# Shaping a two-helix minibinder against YwzG

The starting design is a 64-residue, two-helix minibinder lying against the helices of YwzG, a putative bacterial DNA-binding protein.

Target sequence: MRITKDLVAASATPLVLGILAEGQSYGYAILRQVDELSGGQLEWTEGLLYPLLHRLERLGHVDSAWETPDGGRRRKYYRITEQGRAELAAQRQQWAAVVETLRGVWSATQFVRPMPALLWEVGG

Starting binder: SDEELEELMKEADELLKKVTEMVEKYFREGGGSLEEFVAINILIPAAASLLIEIIRELAERAAQ

Predicted structure:
Amino acid sequence: MRITKDLVAASATPLVLGILAEGQSYGYAILRQVDELSGGQLEWTEGLLYPLLHRLERLGHVDSAWETPDGGRRRKYYRITEQGRAELAAQRQQWAAVVETLRGVWSATQFVRPMPALLWEVGG
Amino acid sequence: SDEELEELMKEADELLKKVTEMVEKYFREGGGSLEEFVAINILIPAAASLLIEIIRELAERAAQ
């Protein structure tokens, strides 16, 4: 299955919010999780992720704080807000409508396919 | 080619069945794992792209 730039853009917001809904994280960890969860099919970079995180923070969907867990390296942690959880839920609700639309298109497409039997009967 | 179209249609049928089952399961069970959530977010746009390709191919053949 080939992943295009448009597929990466379309999936970026719900993926970040979904990851943060499981617990707070930081930039490099988010990139690693996306790579692992997508089986390497998404080619996220810092250049994609950090502008997205900044936008989500400006929209109020995530917030951030500097932390130093267990004497380790100081990192900027991101966490989902209540508004971010509401956005994630709205994205999930769109899934059913989109899938139902795709099924309808596919069903109509398969209906057109039987036309060869008509051609055989008419003689061309 | 006819072989390419047949393969695309098989792939579309399988992908749509898979994503439909995943979404229905997700809502039936009140949610799913992060892995399932990520997979659904990838598969829905992939299915749309595949259907567009098939529709274009069928339209081209109908014009012949």
């Amino acid at each position: 299955m080939r992943i295009t730039k448009d597929l990466v853009a379309a999936s970026a917001t719900p993926l970040v919010l979904g990851i943060l809904a499981e617990g707070q994280s930081y930039g490099y960890a988010i990139l690693r999780q996306v790579d692992e969860l997508s089986g390497g099919q998404l080619e996220w970079t810092e250049g994609l992720l950090y502008p997205l995180l900044h936008r989500l923070e400006r929209l109020g969907h995530v917030d951030s704080a500097w932390e130093t867990p267990d004497g380790g390296r100081r990192r900027k942690y991101y966490r989902i807000t209540e508004q971010g959880r509401a956005e994630l839920a709205a994205q999930r609700q769109q899934w059913a409508a989109v899938v139902e639309t795709l099924r309808g298109v596919w069903s109509a497409t398969q209906f057109v396919r039987p036309m060869p039997a008509l051609l055989w009967e008419v003689g061309g | 080619s006819d072989e390419e179209l047949e393969e695309l249609m098989k792939e579309a049928d399988e992908l749509l069945k898979k994503v439909t089952e995943m979404v229905e399961k997700y809502f039936r069970e009140g949610g799913g794992s992060l892995e399932e959530f990520v997979a659904i977010n990838i598969l829905i746009p992939a299915a749309a792209s595949l259907l567009i390709e098939i529709i274009r191919e069928l339209a081209e053949r109908a014009a012949q």

The binder's first helix follows the target helix bearing W95, V99 and W106. Its second helix meets the same stretch and also covers the target's L7, P14, L15, L37 and L42. However plausible they seem, all structures and binding effects here are predictions, not measurements. Each trial mutates the incumbent, the best design so far.

## Trial 1: E6L/E35M

Binder E6 forms a salt bridge with target R113, while E35 grazes target L37. Making both hydrophobic is predicted to destabilize the complex severely, so the starting design stays. No reliable pose emerges. Losing the salt bridge may matter, but the two mutations cannot be separated.

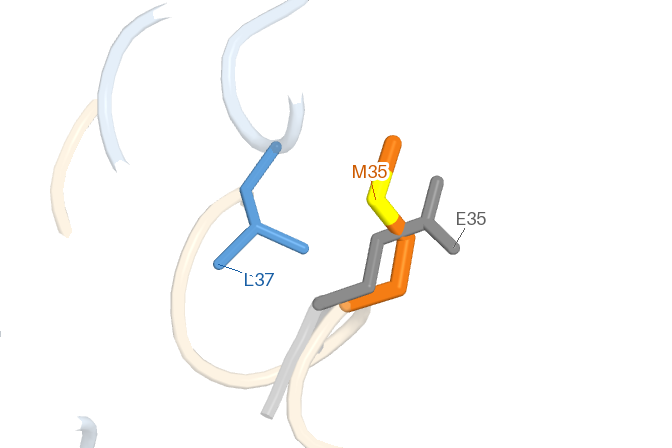
E35M near target L37, with the old side chain gray, the new one orange and target residues blue. Each close-up shows one of several predicted models, with close polar atoms joined by dashes; some don't hold up in repeat predictions, and the text doesn't count them.

## Trial 2: A12M/F27H

Binder A12 rests on target W106, and F27 only brushes target R92 and Q93. The pair is expected to enhance affinity and becomes the incumbent. M12 keeps the W106 contact, and H27 hydrogen-bonds to the backbone of R92. A longer side chain beside tryptophan and a polar ring at a polar edge could each help.

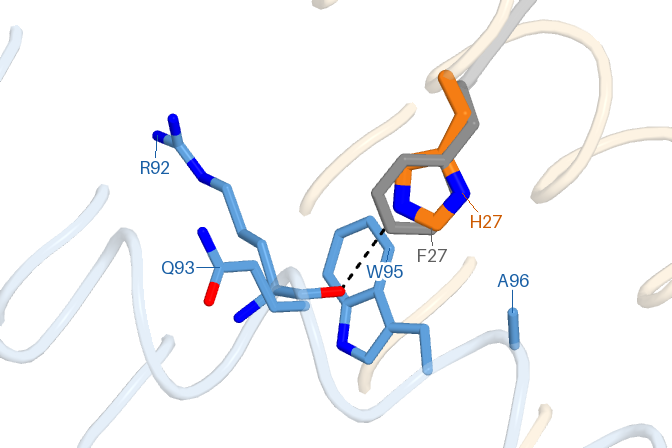
F27H with target R92, Q93, W95 and A96.

## Trial 3: N41V

Binder N41 lies against target P14 and L15. With valine here, the design is predicted to bind better, and the mutation is carried forward. V41 keeps both contacts and adds target S11. A small hydrocarbon probably suits this largely nonpolar patch better than an amide, which is costly to strip of water.

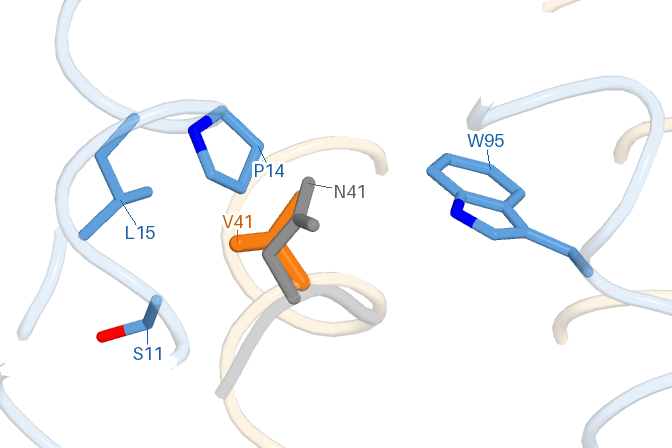
N41V with target S11, P14, L15 and W95.

## Trial 4: I42V

Binder I42 contacts target S38 and L42. Trimming one carbon is expected to reduce affinity sharply, and isoleucine stays. V42 no longer reaches S38, and binder V23, Y26 and F37 lose target W95. The extra carbon may help seat the whole binder.

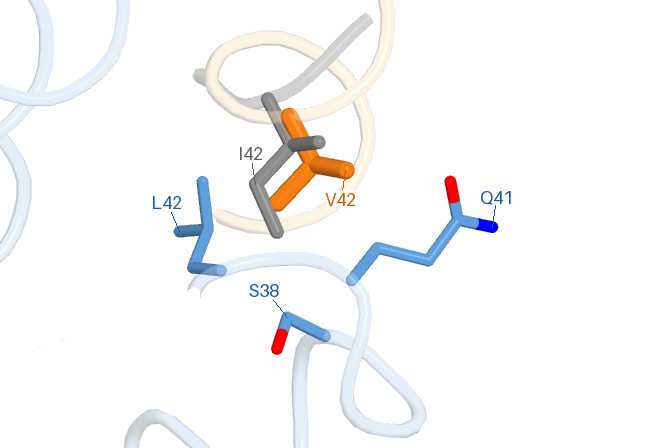
I42V with target S38, Q41 and L42.

## Trial 5: L34V/L51R

Binder L34 sits against target E22 and L37, and L51 against target V105 and W106. This variant is predicted to bind far worse and is dropped. Its placement is uncertain, but shortened reach at 34 and a charge on a hydrophobic surface at 51 are both plausible causes.

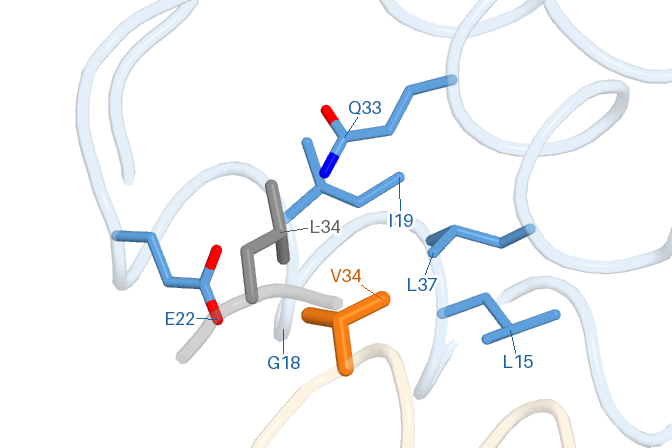
L34V with target L15, G18, I19, E22, Q33 and L37.

## Trial 6: L34Q/E35Q

Binder L34 and E35 both contact target L37 in the incumbent, and L34 also meets target E22. Two glutamines are predicted to destabilize the complex greatly, and neither is kept. Q34 retains only E22, while Q35 scarcely reaches L37. Lost cover over that leucine is a likely cost.

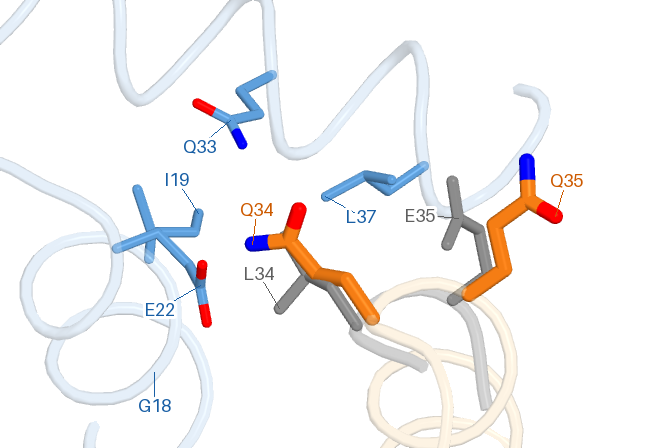
L34Q/E35Q with target G18, I19, E22, Q33 and L37.

## Trial 7: F37D/I52L

Binder F37 nestles among target P14, G18, L88, R92 and W95, whereas I52 has no lasting target contact. Together the mutations are expected to enhance affinity, giving a new incumbent.

The pose shifts. D37 forms a salt bridge with R92 and touches target P14 and L15, while L52 reaches target I3. Binder H27 now hydrogen-bonds to target Q93, and the backbone of binder G31 to R92. These gains apparently outweigh the lost aromatic packing, though neither mutation can take sole credit.

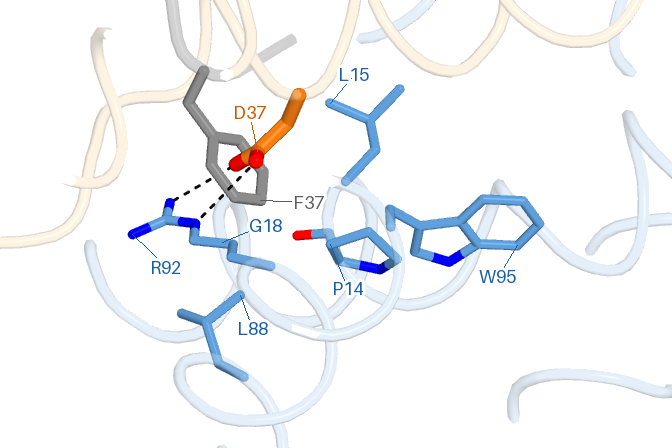
F37D with target P14, L15, G18, L88, R92 and W95.

## Trial 8: V38R/V41S

Binder V38 contacts target L15, L37 and S38, while V41 now meets target S11, L15, L42 and W44. The substitutions are expected to reduce affinity greatly and are discarded. No dependable pose is found, perhaps because a bulky charge and a hydroxyl both suit this hydrophobic center poorly.

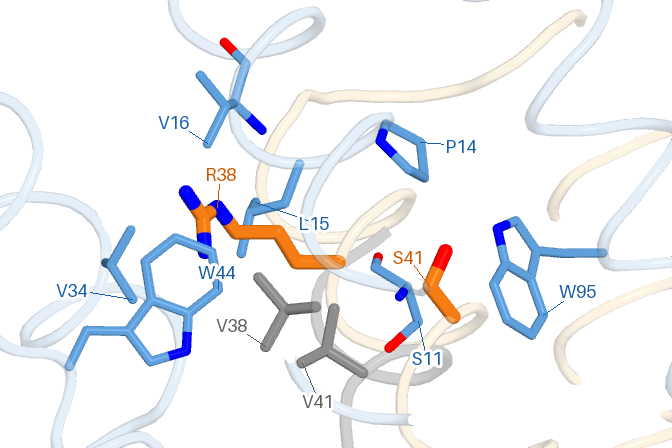
V38R/V41S laid onto the earlier design's pose, with target S11, P14, L15, V16, V34, W44 and W95.

## Trial 9: Y26E/V41N

Binder Y26 leans on target R92, and V41 occupies the patch beside target L15 and W44. The variant is predicted to bind much worse, so the incumbent holds. E26 merely skims target W95. N41 hydrogen-bonds to target S11 but loses W44, and the bonds from binder H27 to Q93 and G31 to R92 disappear. As in trial 3, polarity at 41 seems unfavorable, though E26 may contribute.

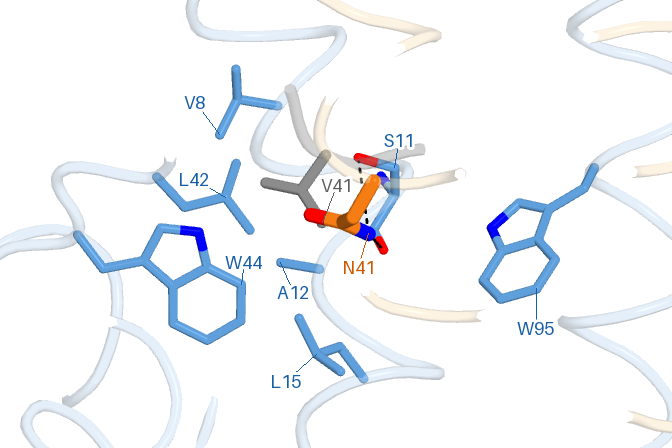
V41N with target V8, S11, A12, L15, L42, W44 and W95.

## Trial 10: V41D/I55T

Binder V41 touches target S11, L15, L42 and W44, while I55 grazes target V105 and T109. This pair is predicted to destabilize the complex strongly and is set aside. T55 remains peripheral. D41 touches target P14 and forms a salt bridge with R92, abandoning valine's partners. The charge pair probably cannot repay that lost packing.

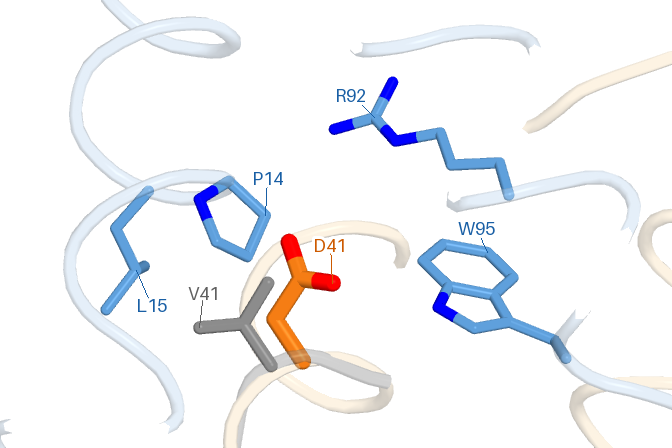
V41D with target P14, L15, R92 and W95, the old binder laid onto the new pose.

## Trial 11: I40M

Binder I40 rests on target W95. Methionine is expected to reduce affinity substantially, so isoleucine remains. M40 still meets W95, as binder Y26, D37 and V41 now do, but D37 loses target P14 and L15, and H27 its bond to Q93. The longer, flexible side chain may disturb how neighboring residues sit.

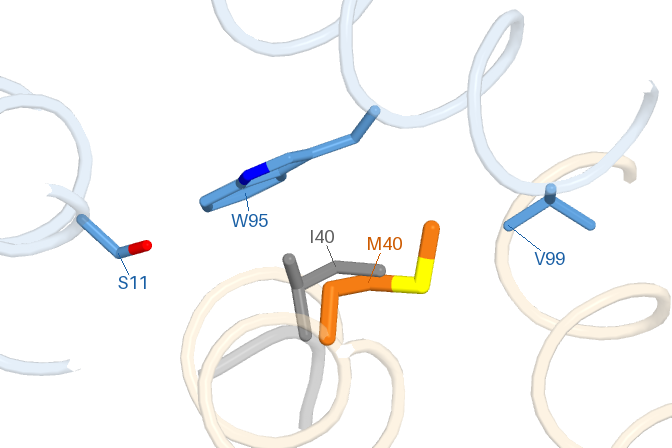
I40M with target S11, W95 and V99.

## Trial 12: M12Y/L34Y

Binder M12 lies on target W106, and L34 fits among target G18, I19, E22 and L37. With two tyrosines, the design is predicted to bind far worse and is not retained. The rings may be too bulky, but without a trustworthy pose the cause stays open.

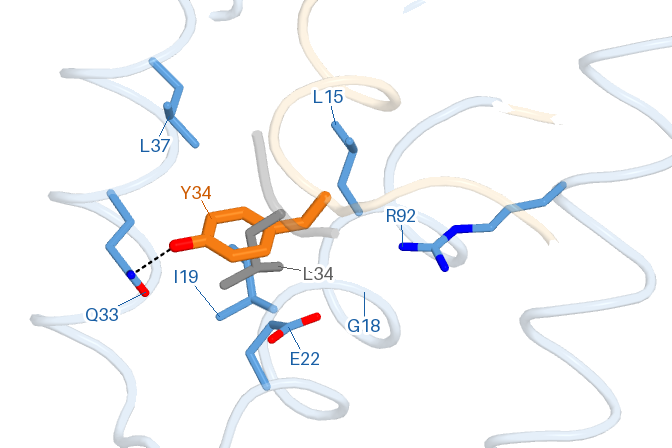
L34Y with target L15, G18, I19, E22, Q33, L37 and R92.

## Trial 13: L58A

Binder L58 hardly reaches target T109. Alanine is predicted to destabilize the complex markedly, and leucine stays. A58 touches target V112, while the distant hydrogen bonds from binder H27 and G31 vanish. The local contacts do not explain so large an effect.

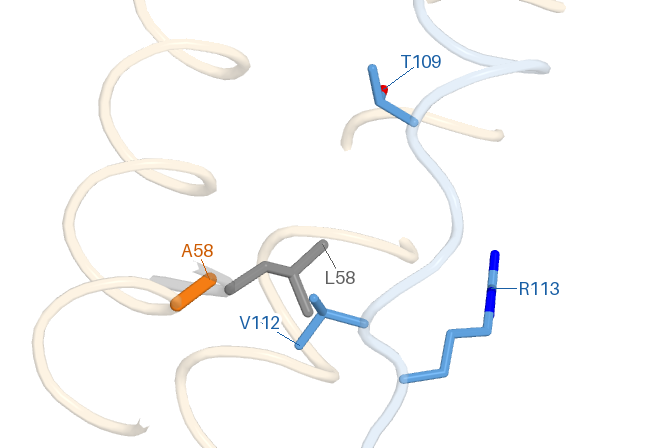
L58A with target T109, V112 and R113.

## Trial 14: Y26F

Binder Y26 lies against target R92. Removing its hydroxyl is expected to reduce affinity steeply, and the mutation is rejected. F26 contacts target R92, Q93 and A96, yet binder H27 and G31 lose their bonds to Q93 and R92. Tyrosine may position this edge so that those bonds can form.

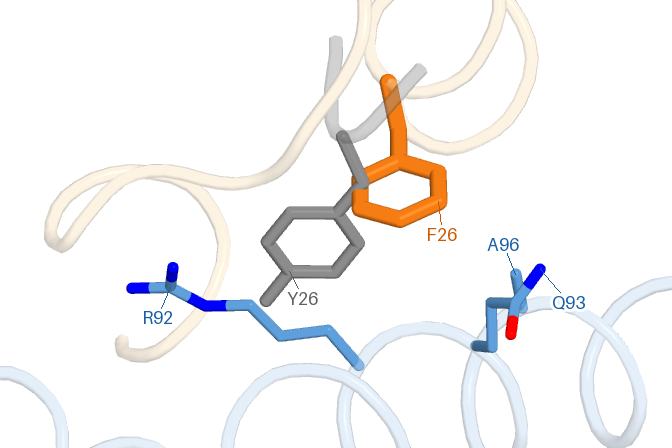
Y26F with target R92, Q93 and A96.

## Trial 15: P45I/I54Q

Binder P45 contacts target L7 and V8, and I54 contacts target W106. The variant is predicted to bind much worse, leaving the incumbent in place. I45 adds target S11 and Q54 adds target T109, but the first helix loses packing on target V99, R103 and W106. Replacing proline may reshape the second helix, or glutamine may suit W106 poorly.

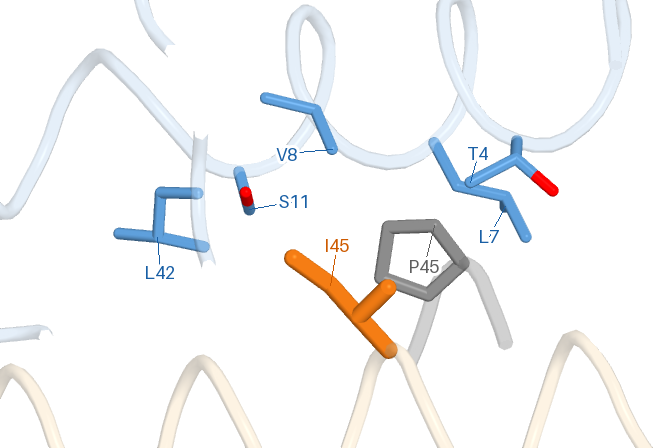
P45I with target T4, L7, V8, S11 and L42.

## Trial 16: D37V/I55L

Binder D37 pairs with target R92 and touches P14 and L15, while I55 brushes target V105 and T109. These mutations are predicted to destabilize the complex greatly and are not adopted. L55 settles on T109 and V37 on target W95. The salt bridge goes, along with the H27 and G31 hydrogen bonds, suggesting that aspartate supports this polar network.

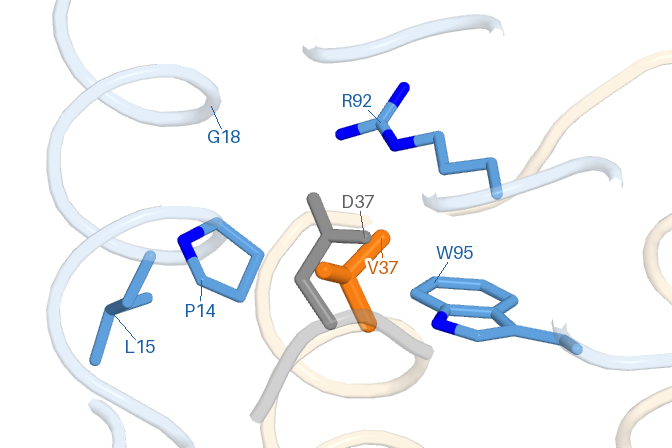
D37V with target P14, L15, G18, R92 and W95.

## Trial 17: L34I/I42V

Binder L34 contacts target G18, I19, E22 and L37, and I42 contacts target Q41 and L42. The pair is expected to reduce affinity heavily, so the incumbent stands. I34 loses I19 and E22, while V42 keeps its partners. Branching near the backbone may fit poorly at 34, although I42V alone was already unfavorable in trial 4.

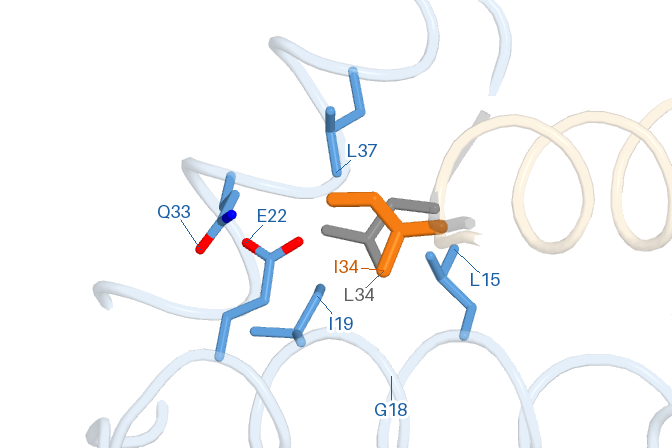
L34I with target L15, G18, I19, E22, Q33 and L37.

## The resulting design

The best design comes from trial 7 and carries A12M/F27H/F37D/N41V/I52L. It has a confidently modelled interface and is predicted to bind far better than the start.

Final binder: SDEELEELMKEMDELLKKVTEMVEKYHREGGGSLEEDVAIVILIPAAASLLLEIIRELAERAAQ

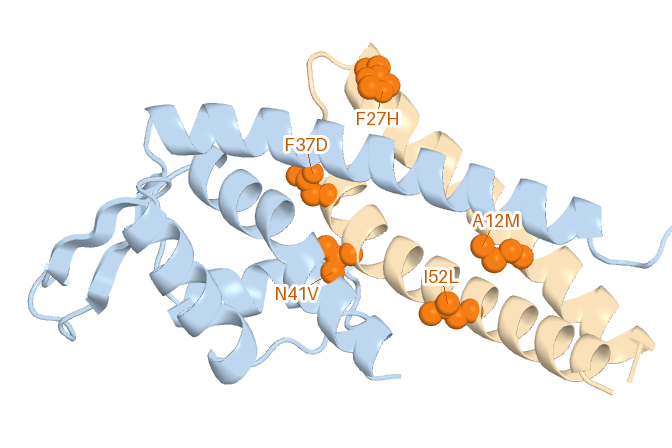
The whole final complex, with the target pale blue, the binder pale orange and side chains that differ from the start as orange spheres.

## What YwzG wants from a binder

The predictions favor a closely fitted aliphatic center: binder L34, V38, V41 and I42 over the target surface around L15, L37 and L42, with I40 on target W95. Valine at 41 and isoleucine at 40 and 42 have support from single mutations, as do Y26 and L58.

At the edge, the favored designs meet target R92 and Q93 with binder Y26, H27, D37 and the G31 backbone. Binder M9, M12, L16, L51 and I54 cover target W106, with D13 supplying a hydrogen bond, while P45 and L52 reach the target's first helix. Most of these preferences rest on paired mutations or modelled contacts alone.

The predictions argue against polar or charged side chains in the center, especially at binder position 41, and against assuming that similar residues are interchangeable. A new contact seems worth little if it displaces the packing and hydrogen bonds already in place.